Designing a nanobody against a Chryseobacterium DUF1573 protein

The target is a DUF1573 domain-containing protein, or possibly one domain of it, from an unclassified Chryseobacterium.

Target sequence: MKNLKITALLAVLAFSPFYANVISETPSFAKVIADAIKWNKESIDVGNIPQGKPKLIRFEFTNTTSKPIIIQNVAPSCGCTTADYTKTPIQPGKKGFVEASYNAAATGAFMKTVNVTTSESKTPKTLSFKGVVI

Starting nanobody, 115 residues: QVQLVESGGALVQPGGSLRLSCAASGFTLSSVSNRWYRQAPGKEREWVAGMSANGGDTSYEDSVKGRFTISRDDARNTVYLQMNSLKPEDTAVYYCNVNLRSEYWGQGTQVTVSS

The two are predicted to dock like this:
């Protein structure tokens, strides 16, 4: 009878406190890194394109939040680019898009951006595309 | 009144070809980007192909590149989707889409790829 009491006390002490400490050491960084929306691509290389023929570049994202998202503004970095985008609210789990039509008027290498403001953040998202006009 | 009317959807065997048409009225297709979307049963509507305004360049979703071609006949104010090497996963209702002051969609045309 004496040995059963000692064995039960040791088993309880050995397992309970360690799991609580391991869980509390996990940083909360993962919750901050899970972004509100997920872009399929943020930078697109279109390669060599002919001068004077507009190039269509498409960016897509998924609304991974629990709330509808509205694209509020899409601002290209230059007048050489026009933009189109999803005009209706993007429901949770659904996709939205931003399209850029680049006029390809100047020869040579280029790198251009499109800044996207959504209802999820006041900080614009920067999308980029690059290539060479030949 | 702005209107988009898709046609050309059919039942076709795997490996077959089909051409969809979208006739537009009330505006000129070349003044805006033209887009094809599809929606499979129980799935979200997904973008397939696009063409810039003024006969600009084209863009395609990765799974259809090399098999599908978007084109436009400005004289008929009609945009097309040529679909080659069709697969069962291409089974969907296909829609054309434009953005003017608001988004406009056709009623859709059913494509079924089945042996």
């Amino acid at each position: 009878m004496k040995n059963l009491k000692i064995t039960a006390l040791l088993a309880v002490l050995a397992f309970s406190p360690f799991y609580a400490n391991v869980i509390s050491e996990t940083p909360s960084f993962a919750k901050v890194i899970a972004d509100a929306i997920k872009w399929n691509k943020e930078s697109i290389d279109v390669g060599n394109i002919p001068q004077g023929k507009p190039k269509l570049i498409r960016f897509e994202f998924t609304n991974t939040t629990s709330k509808p998202i509205i694209i509020q503004n899409v601002a290209p970095s230059c007048g050489c680019t026009t933009a189109d985008y999803t005009k209706t609210p993007i429901q949770p789990g659904k996709k939205g898009f931003v399209e850029a039509s680049y006029n390809a008027a100047a020869t040579g290498a280029f790198m251009k951006t499109v800044n996207v403001t959504t209802s999820e953040s006041k900080t614009p998202k920067t999308l980029s595309f690059k290539g060479v006009v030949i | 009144q702005v209107q988009l009317v898709e046609s050309g959807g059919a039942l076709v065997q795997p490996g077959g070809s089909l051409r969809l048409s979208c006739a537009a009225s009330g505006f000129t297709l070349s003044s805006v980007s033209n887009r094809w979307y599809r929606q499979a049963p129980g799935k979200e509507r997904e973008w397939v192909a696009g063409m810039s305004a003024n006969g600009g360049d084209t863009s395609y979703e990765d799974s259809v590149k090399g098999r599908f071609t978007i084109s436009r006949d400005d004289a008929r104010n009609t945009v097309y989707l040529q679909m080659n090497s069709l697969k069962p996963e291409d089974t969907a209702v296909y829609y054309c889409n434009v953005n003017l002051r608001s988004e406009y969609w056709g009623q859709g045309t059913q494509v079924t790829v089945s042996s």

Residues are numbered sequentially along each chain, without an antibody numbering scheme. All structures and outcomes here are model predictions, untested by experiment.

The starting binder sits mainly against the target's strands. Its R35, in CDR1, forms salt bridges with target D84 and E99 and rests on F97, close to the like charge of target R58. Framework W47 lies against that same arginine. In CDR2, D57 meets target P54 and S59 meets target L56, while N99 in CDR3 hydrogen-bonds to the backbone of target Y85.

Binder E103, in CDR3, grazes target loop residues T86 and T88. Is the E103→L mutant predicted to bind more tightly than the starting design? No, predicted binding is weaker. The mutant has no reliable pose, but a hydrophobic side chain may be a poor match for this polar loop.

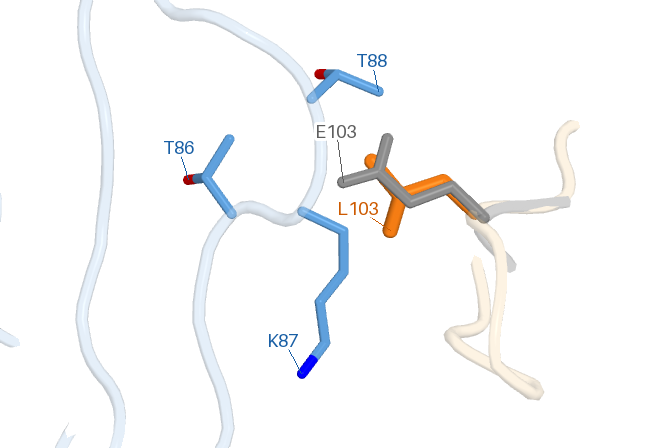
E103→L is overlaid on the earlier pose near target T86, K87 and T88, with the old side chain gray, the new one orange and target residues blue. The close-ups each come from a single predicted structure, whose polar contacts are dashed; the text follows the consensus of the predictions, so the two can differ.

Is E103→Q, which replaces the same lightly touching glutamate with an amide, expected to make a better, worse or equivalent binder? A worse one, with no dependable placement. Glutamine keeps the shape but drops the charge, so both results suggest that the negative charge helps, perhaps through nearby target K87.

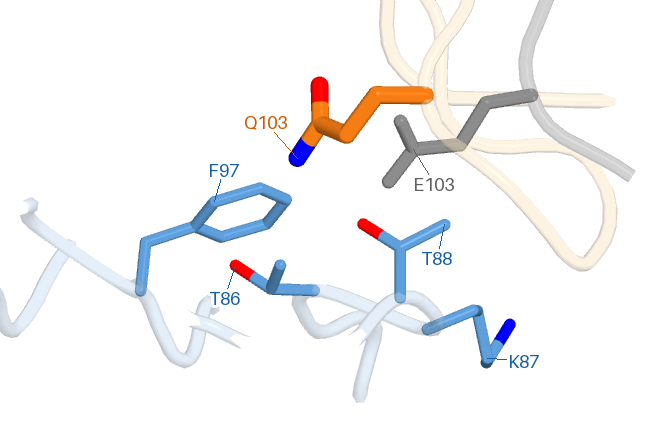
E103→Q is shown with target T86, K87, T88 and F97.

Binder S52 in CDR2 brushes target L56, N99 bonds to the target's Y85 backbone, and E103 skims its threonines. Is the combination S52→G, N99→D and E103→Y enhancing, neutral or detrimental for predicted affinity? Detrimental, and the pose is uncertain. The glutamate is lost again, and the new aspartate could repel target D84, but no single substitution can be blamed.

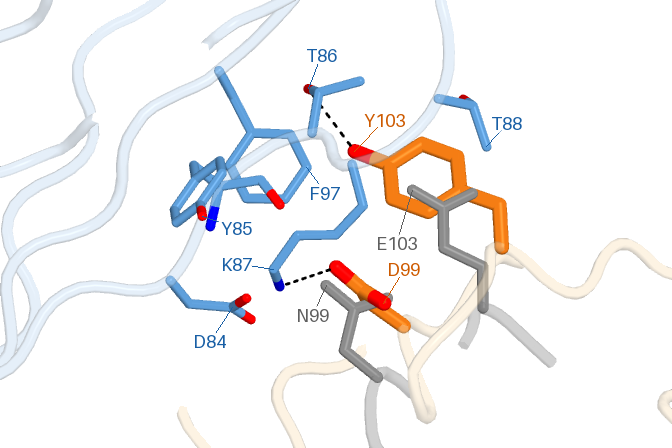
E103→Y and N99→D are shown with target D84 through T88 and F97.

Binder S59 rests against L56 on a target strand. Is S59→Y expected to tighten binding? No, it is expected to weaken it. No convincing pose emerges, possibly because a large, rigid ring does not fit where the serine sits.

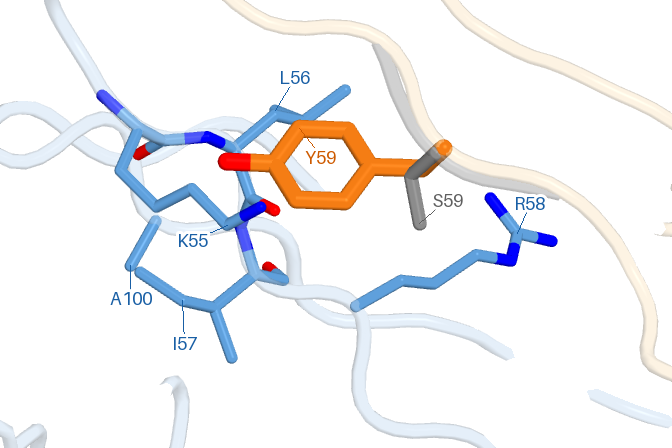
S59→Y is overlaid on the earlier pose beside target K55, L56, I57 and R58.

Binder D57 lies against the target's loop residue P54. Does D57→Y give a better, worse or equivalent binder in the model? A worse binder, whose position is unresolved. Although aromatic rings often stack on proline, this one adds bulk and removes a negative charge near target K53 and K55, and either change could be costly.

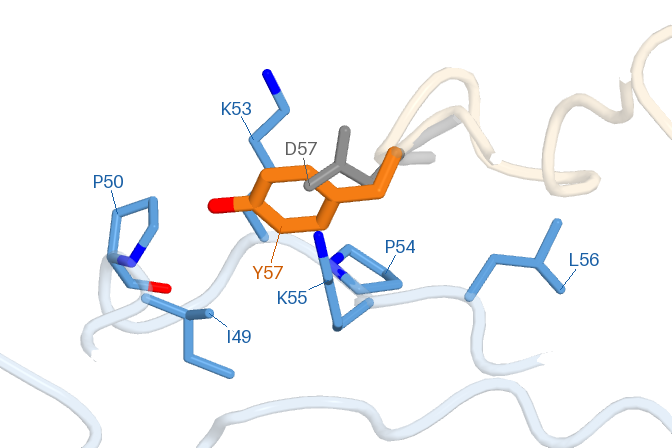
D57→Y is overlaid on the earlier pose near target K53, P54, K55 and L56.

Binder G56, in CDR2, has no lasting contact with the target. How does G56→L affect predicted affinity? It is detrimental, and the mutant cannot be placed with confidence. The contacts do not explain this; a branched hydrophobic side chain may simply find no suitable partner here.

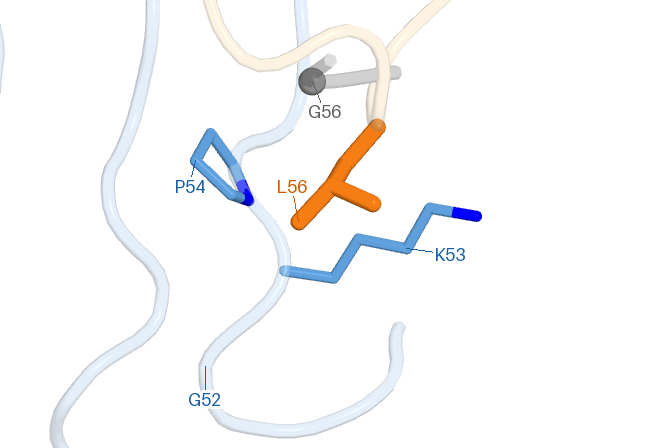
G56→L is overlaid on the earlier pose near target G52, K53 and P54.

Binder N54, in the same loop, also lacks a steady partner. Is the N54→K mutant predicted to bind more tightly? Yes, and it becomes the best design so far, carrying K54 forward. The lysine only brushes target P54. Its longer reach may help, though so light a contact hardly explains the gain.

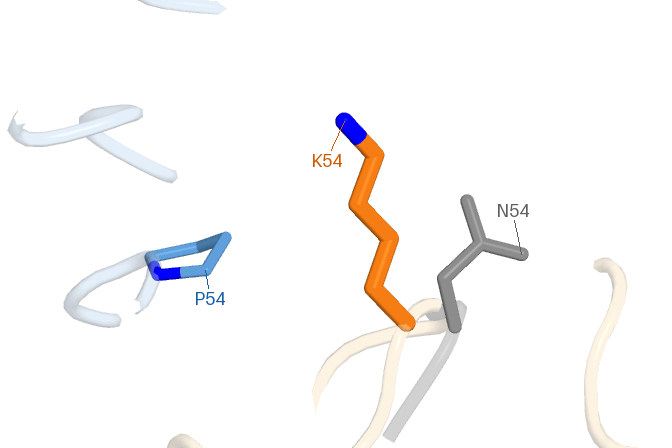
N54→K is shown with target P54.

In this design, binder S52 lightly touches target L56 and S101. Is S52→D expected to be better, worse or equivalent? Worse, with no trustworthy pose. One possibility is that the carboxylate gives up contact with water beside the target's leucine without settling into a compensating hydrogen bond.

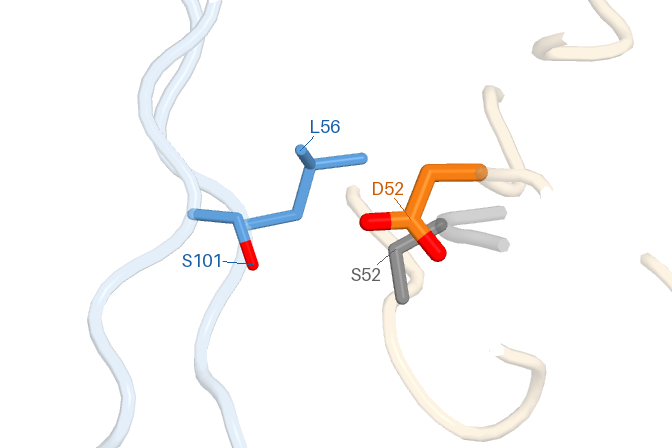
S52→D is shown with target L56 and S101.

Binder D57 now lies along target P54, K55 and L56 and hydrogen-bonds to the L56 backbone. Does D57→W enhance predicted affinity, leave it alone or harm it? It is strongly detrimental, and the pose is uncertain. As with tyrosine, a bulky ring probably cannot stand in for a short, charged residue held close to the target's strand.

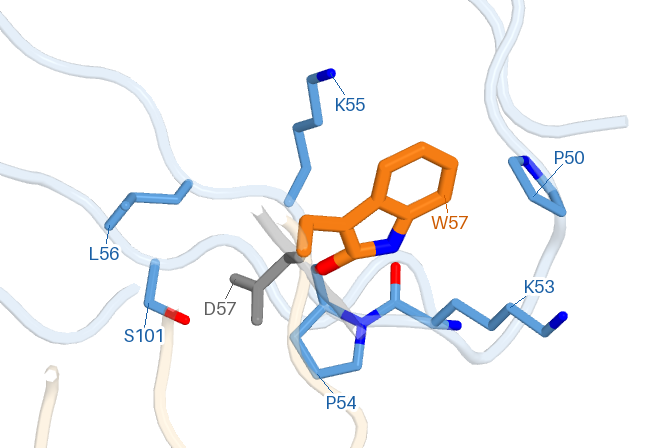
D57→W is shown with target K53, P54, K55, L56 and S101.

Binder S33, in CDR1, is just within reach of target D84 and E99. Does S33→K bind more tightly in the model? No, modelled binding is weaker, and no clear pose forms. Lysine might seem suited to two acids, but binder R35 already pairs with both, so a second long, positive side chain may crowd it.

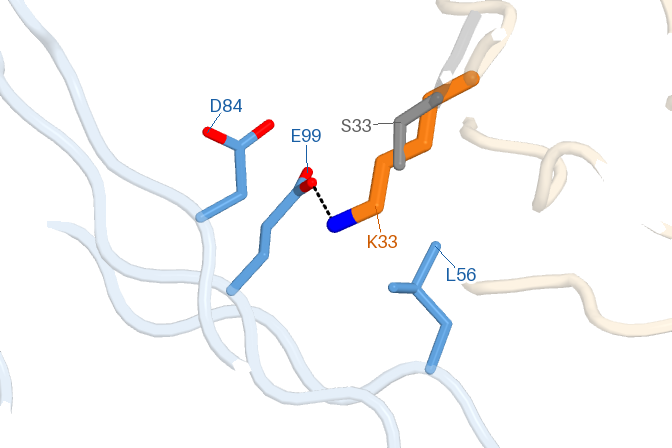
S33→K is shown with target L56, D84 and E99.

Binder T58, in CDR2, makes glancing contact with target K55 and L56. Is T58→L predicted to be a better, worse or equivalent binder? A worse one, without a reliable placement. The contacts offer little explanation, although threonine favors extended backbones and may help hold its neighbors in position.

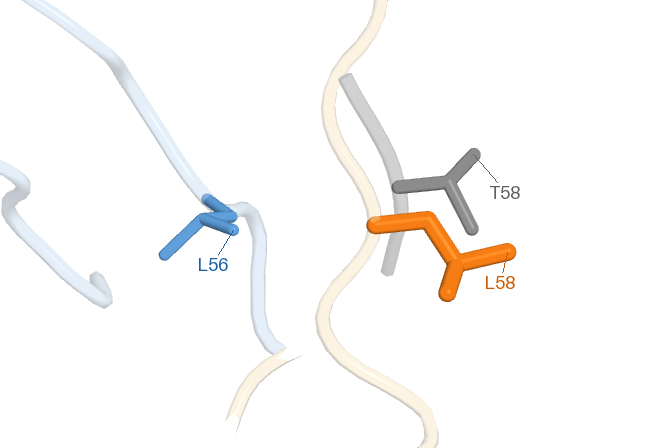
T58→L is shown with target L56.

Binder G56 still has no steady target contact. Is G56→E enhancing, neutral or detrimental for predicted affinity? About neutral, so the glycine stays. The glutamate grazes target P54, and binder S59 gains a hydrogen bond to the target's L56 backbone, while binder D57 loses its packing against target K55. These changes may cancel. The position evidently tolerates a side chain, with polar glutamate faring better than leucine.

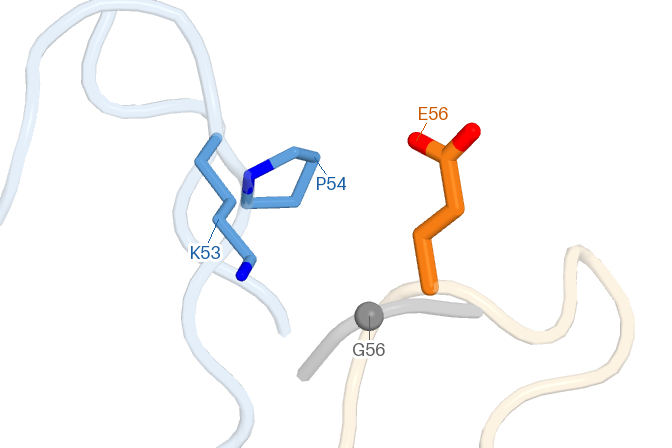
G56→E is shown with target K53 and P54.

Binder S59 still rests on target L56. Is the S59→L mutant expected to bind more tightly than the best design so far? Yes, far more tightly, and L59 is carried forward. The leucine contacts both L56 and I57 of the target, probably covering this hydrophobic stretch without the bulk of tyrosine. Elsewhere, binder S52 settles against target L56 and binder E103 hydrogen-bonds to the target's K87 backbone. Binder D57 leaves target P54 and forms a salt bridge with K55. The whole binder appears to sit more snugly.

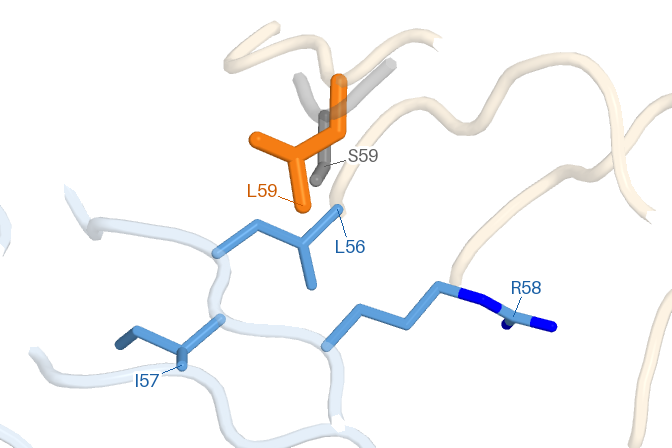
S59→L is shown with target L56, I57 and R58.

With L59 in place, binder S52 presses against target L56. Does S52→D on this background give a better, worse or equivalent predicted binder? A better one, which becomes the best design so far. The aspartate keeps the L56 contact and adds a hydrogen bond to target S101. The same substitution lowered predicted affinity before L59 arrived, so the leucine probably positions the loop to make that bond possible.

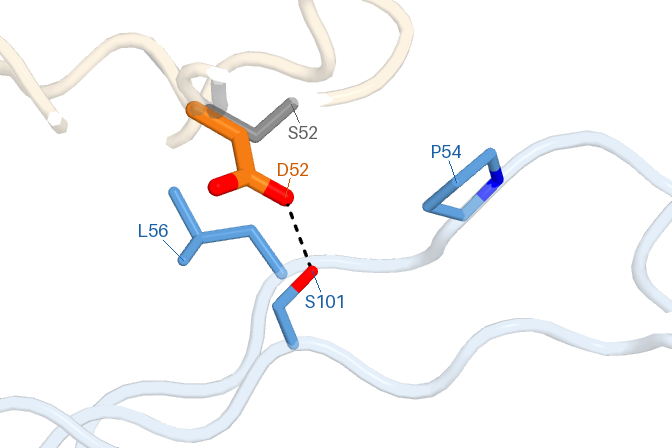
S52→D is shown with target P54, L56 and S101.

Binder S33 now skims target E99, G50 in CDR2 skims target L56, and D52 contacts target L56 and S101. What do S33→I, G50→S and D52→N together do to predicted affinity? They enhance it, and all three are kept. I33 fits against target L56 and E99, S50 hydrogen-bonds to target E99, and N52 preserves both of the aspartate's contacts. Isoleucine may fill space without the charge that lysine brought, and the bond to target S101 seems not to need a charge. Their individual contributions cannot be separated.

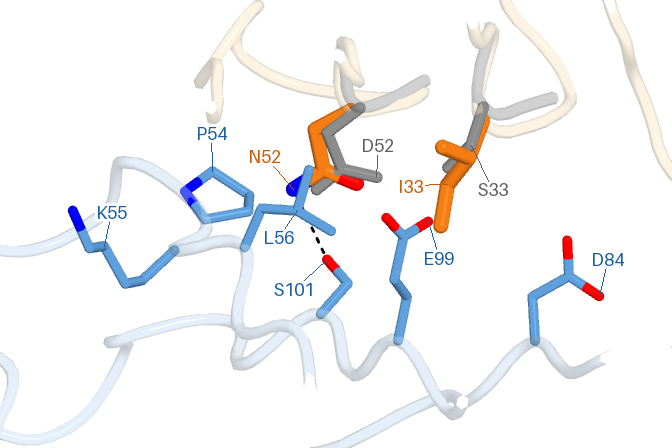
D52→N and S33→I are shown with target L56, D84, E99 and S101.

Binder L59 now spans target L56, I57 and R58. Is L59→Y predicted to bind more tightly? No, predicted binding is far weaker, with no credible pose, so the leucine stays. Tyrosine has now fared poorly in place of both serine and leucine, suggesting room for a medium aliphatic side chain but not for this ring.

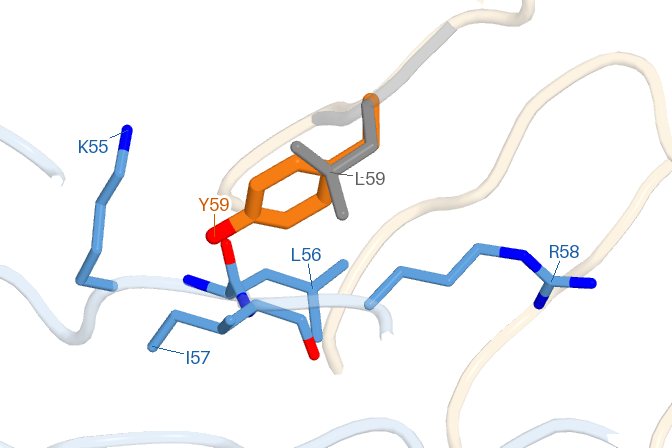
L59→Y is overlaid on the earlier pose beside target K55, L56, I57 and R58.

The best design overall carries S33→I, G50→S, S52→N, N54→K and S59→L. It is predicted to bind far better than the starting design, and its interface is modelled with confidence.

Final sequence: QVQLVESGGALVQPGGSLRLSCAASGFTLSSVINRWYRQAPGKEREWVASMNAKGGDTLYEDSVKGRFTISRDDARNTVYLQMNSLKPEDTAVYYCNVNLRSEYWGQGTQVTVSS

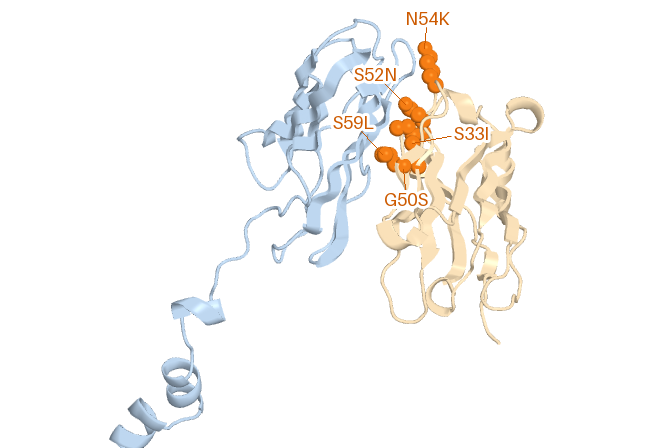
The final complex shows the target in pale blue and the binder in pale orange, with side chains that differ from the start as orange spheres.

What does this target want from a binder? The predictions favor close, moderately sized packing around target L56 through R58. Leucine at binder position 59 gives the largest single gain, and I33, N52 and framework W47 complete the cover. Beside them, the models favor a short acid at binder 57, pairing with target K55 and bonding to the L56 backbone. Once L59 is present, aspartate or asparagine at binder 52 can bond to target S101. Lysine at binder 54 is also favored, for unclear reasons.

The rest of the modelled interface is largely polar. Binder R35 pairs with target D84 and E99, and binder S50 also bonds to E99. Binder N99 bonds to target D84 and the Y85 backbone, while framework E44 forms a salt bridge with target K94. Binder E103 hydrogen-bonds to the target loop at K87 and T88, and the predictions favor keeping it a glutamate.

On the binder, the predictions argue against tyrosine or tryptophan at 57, tyrosine at 59, lysine at 33, and leucine at 56, 58 or 103. They also suggest retrying a polar substitution after nearby packing improves, since its effect can reverse.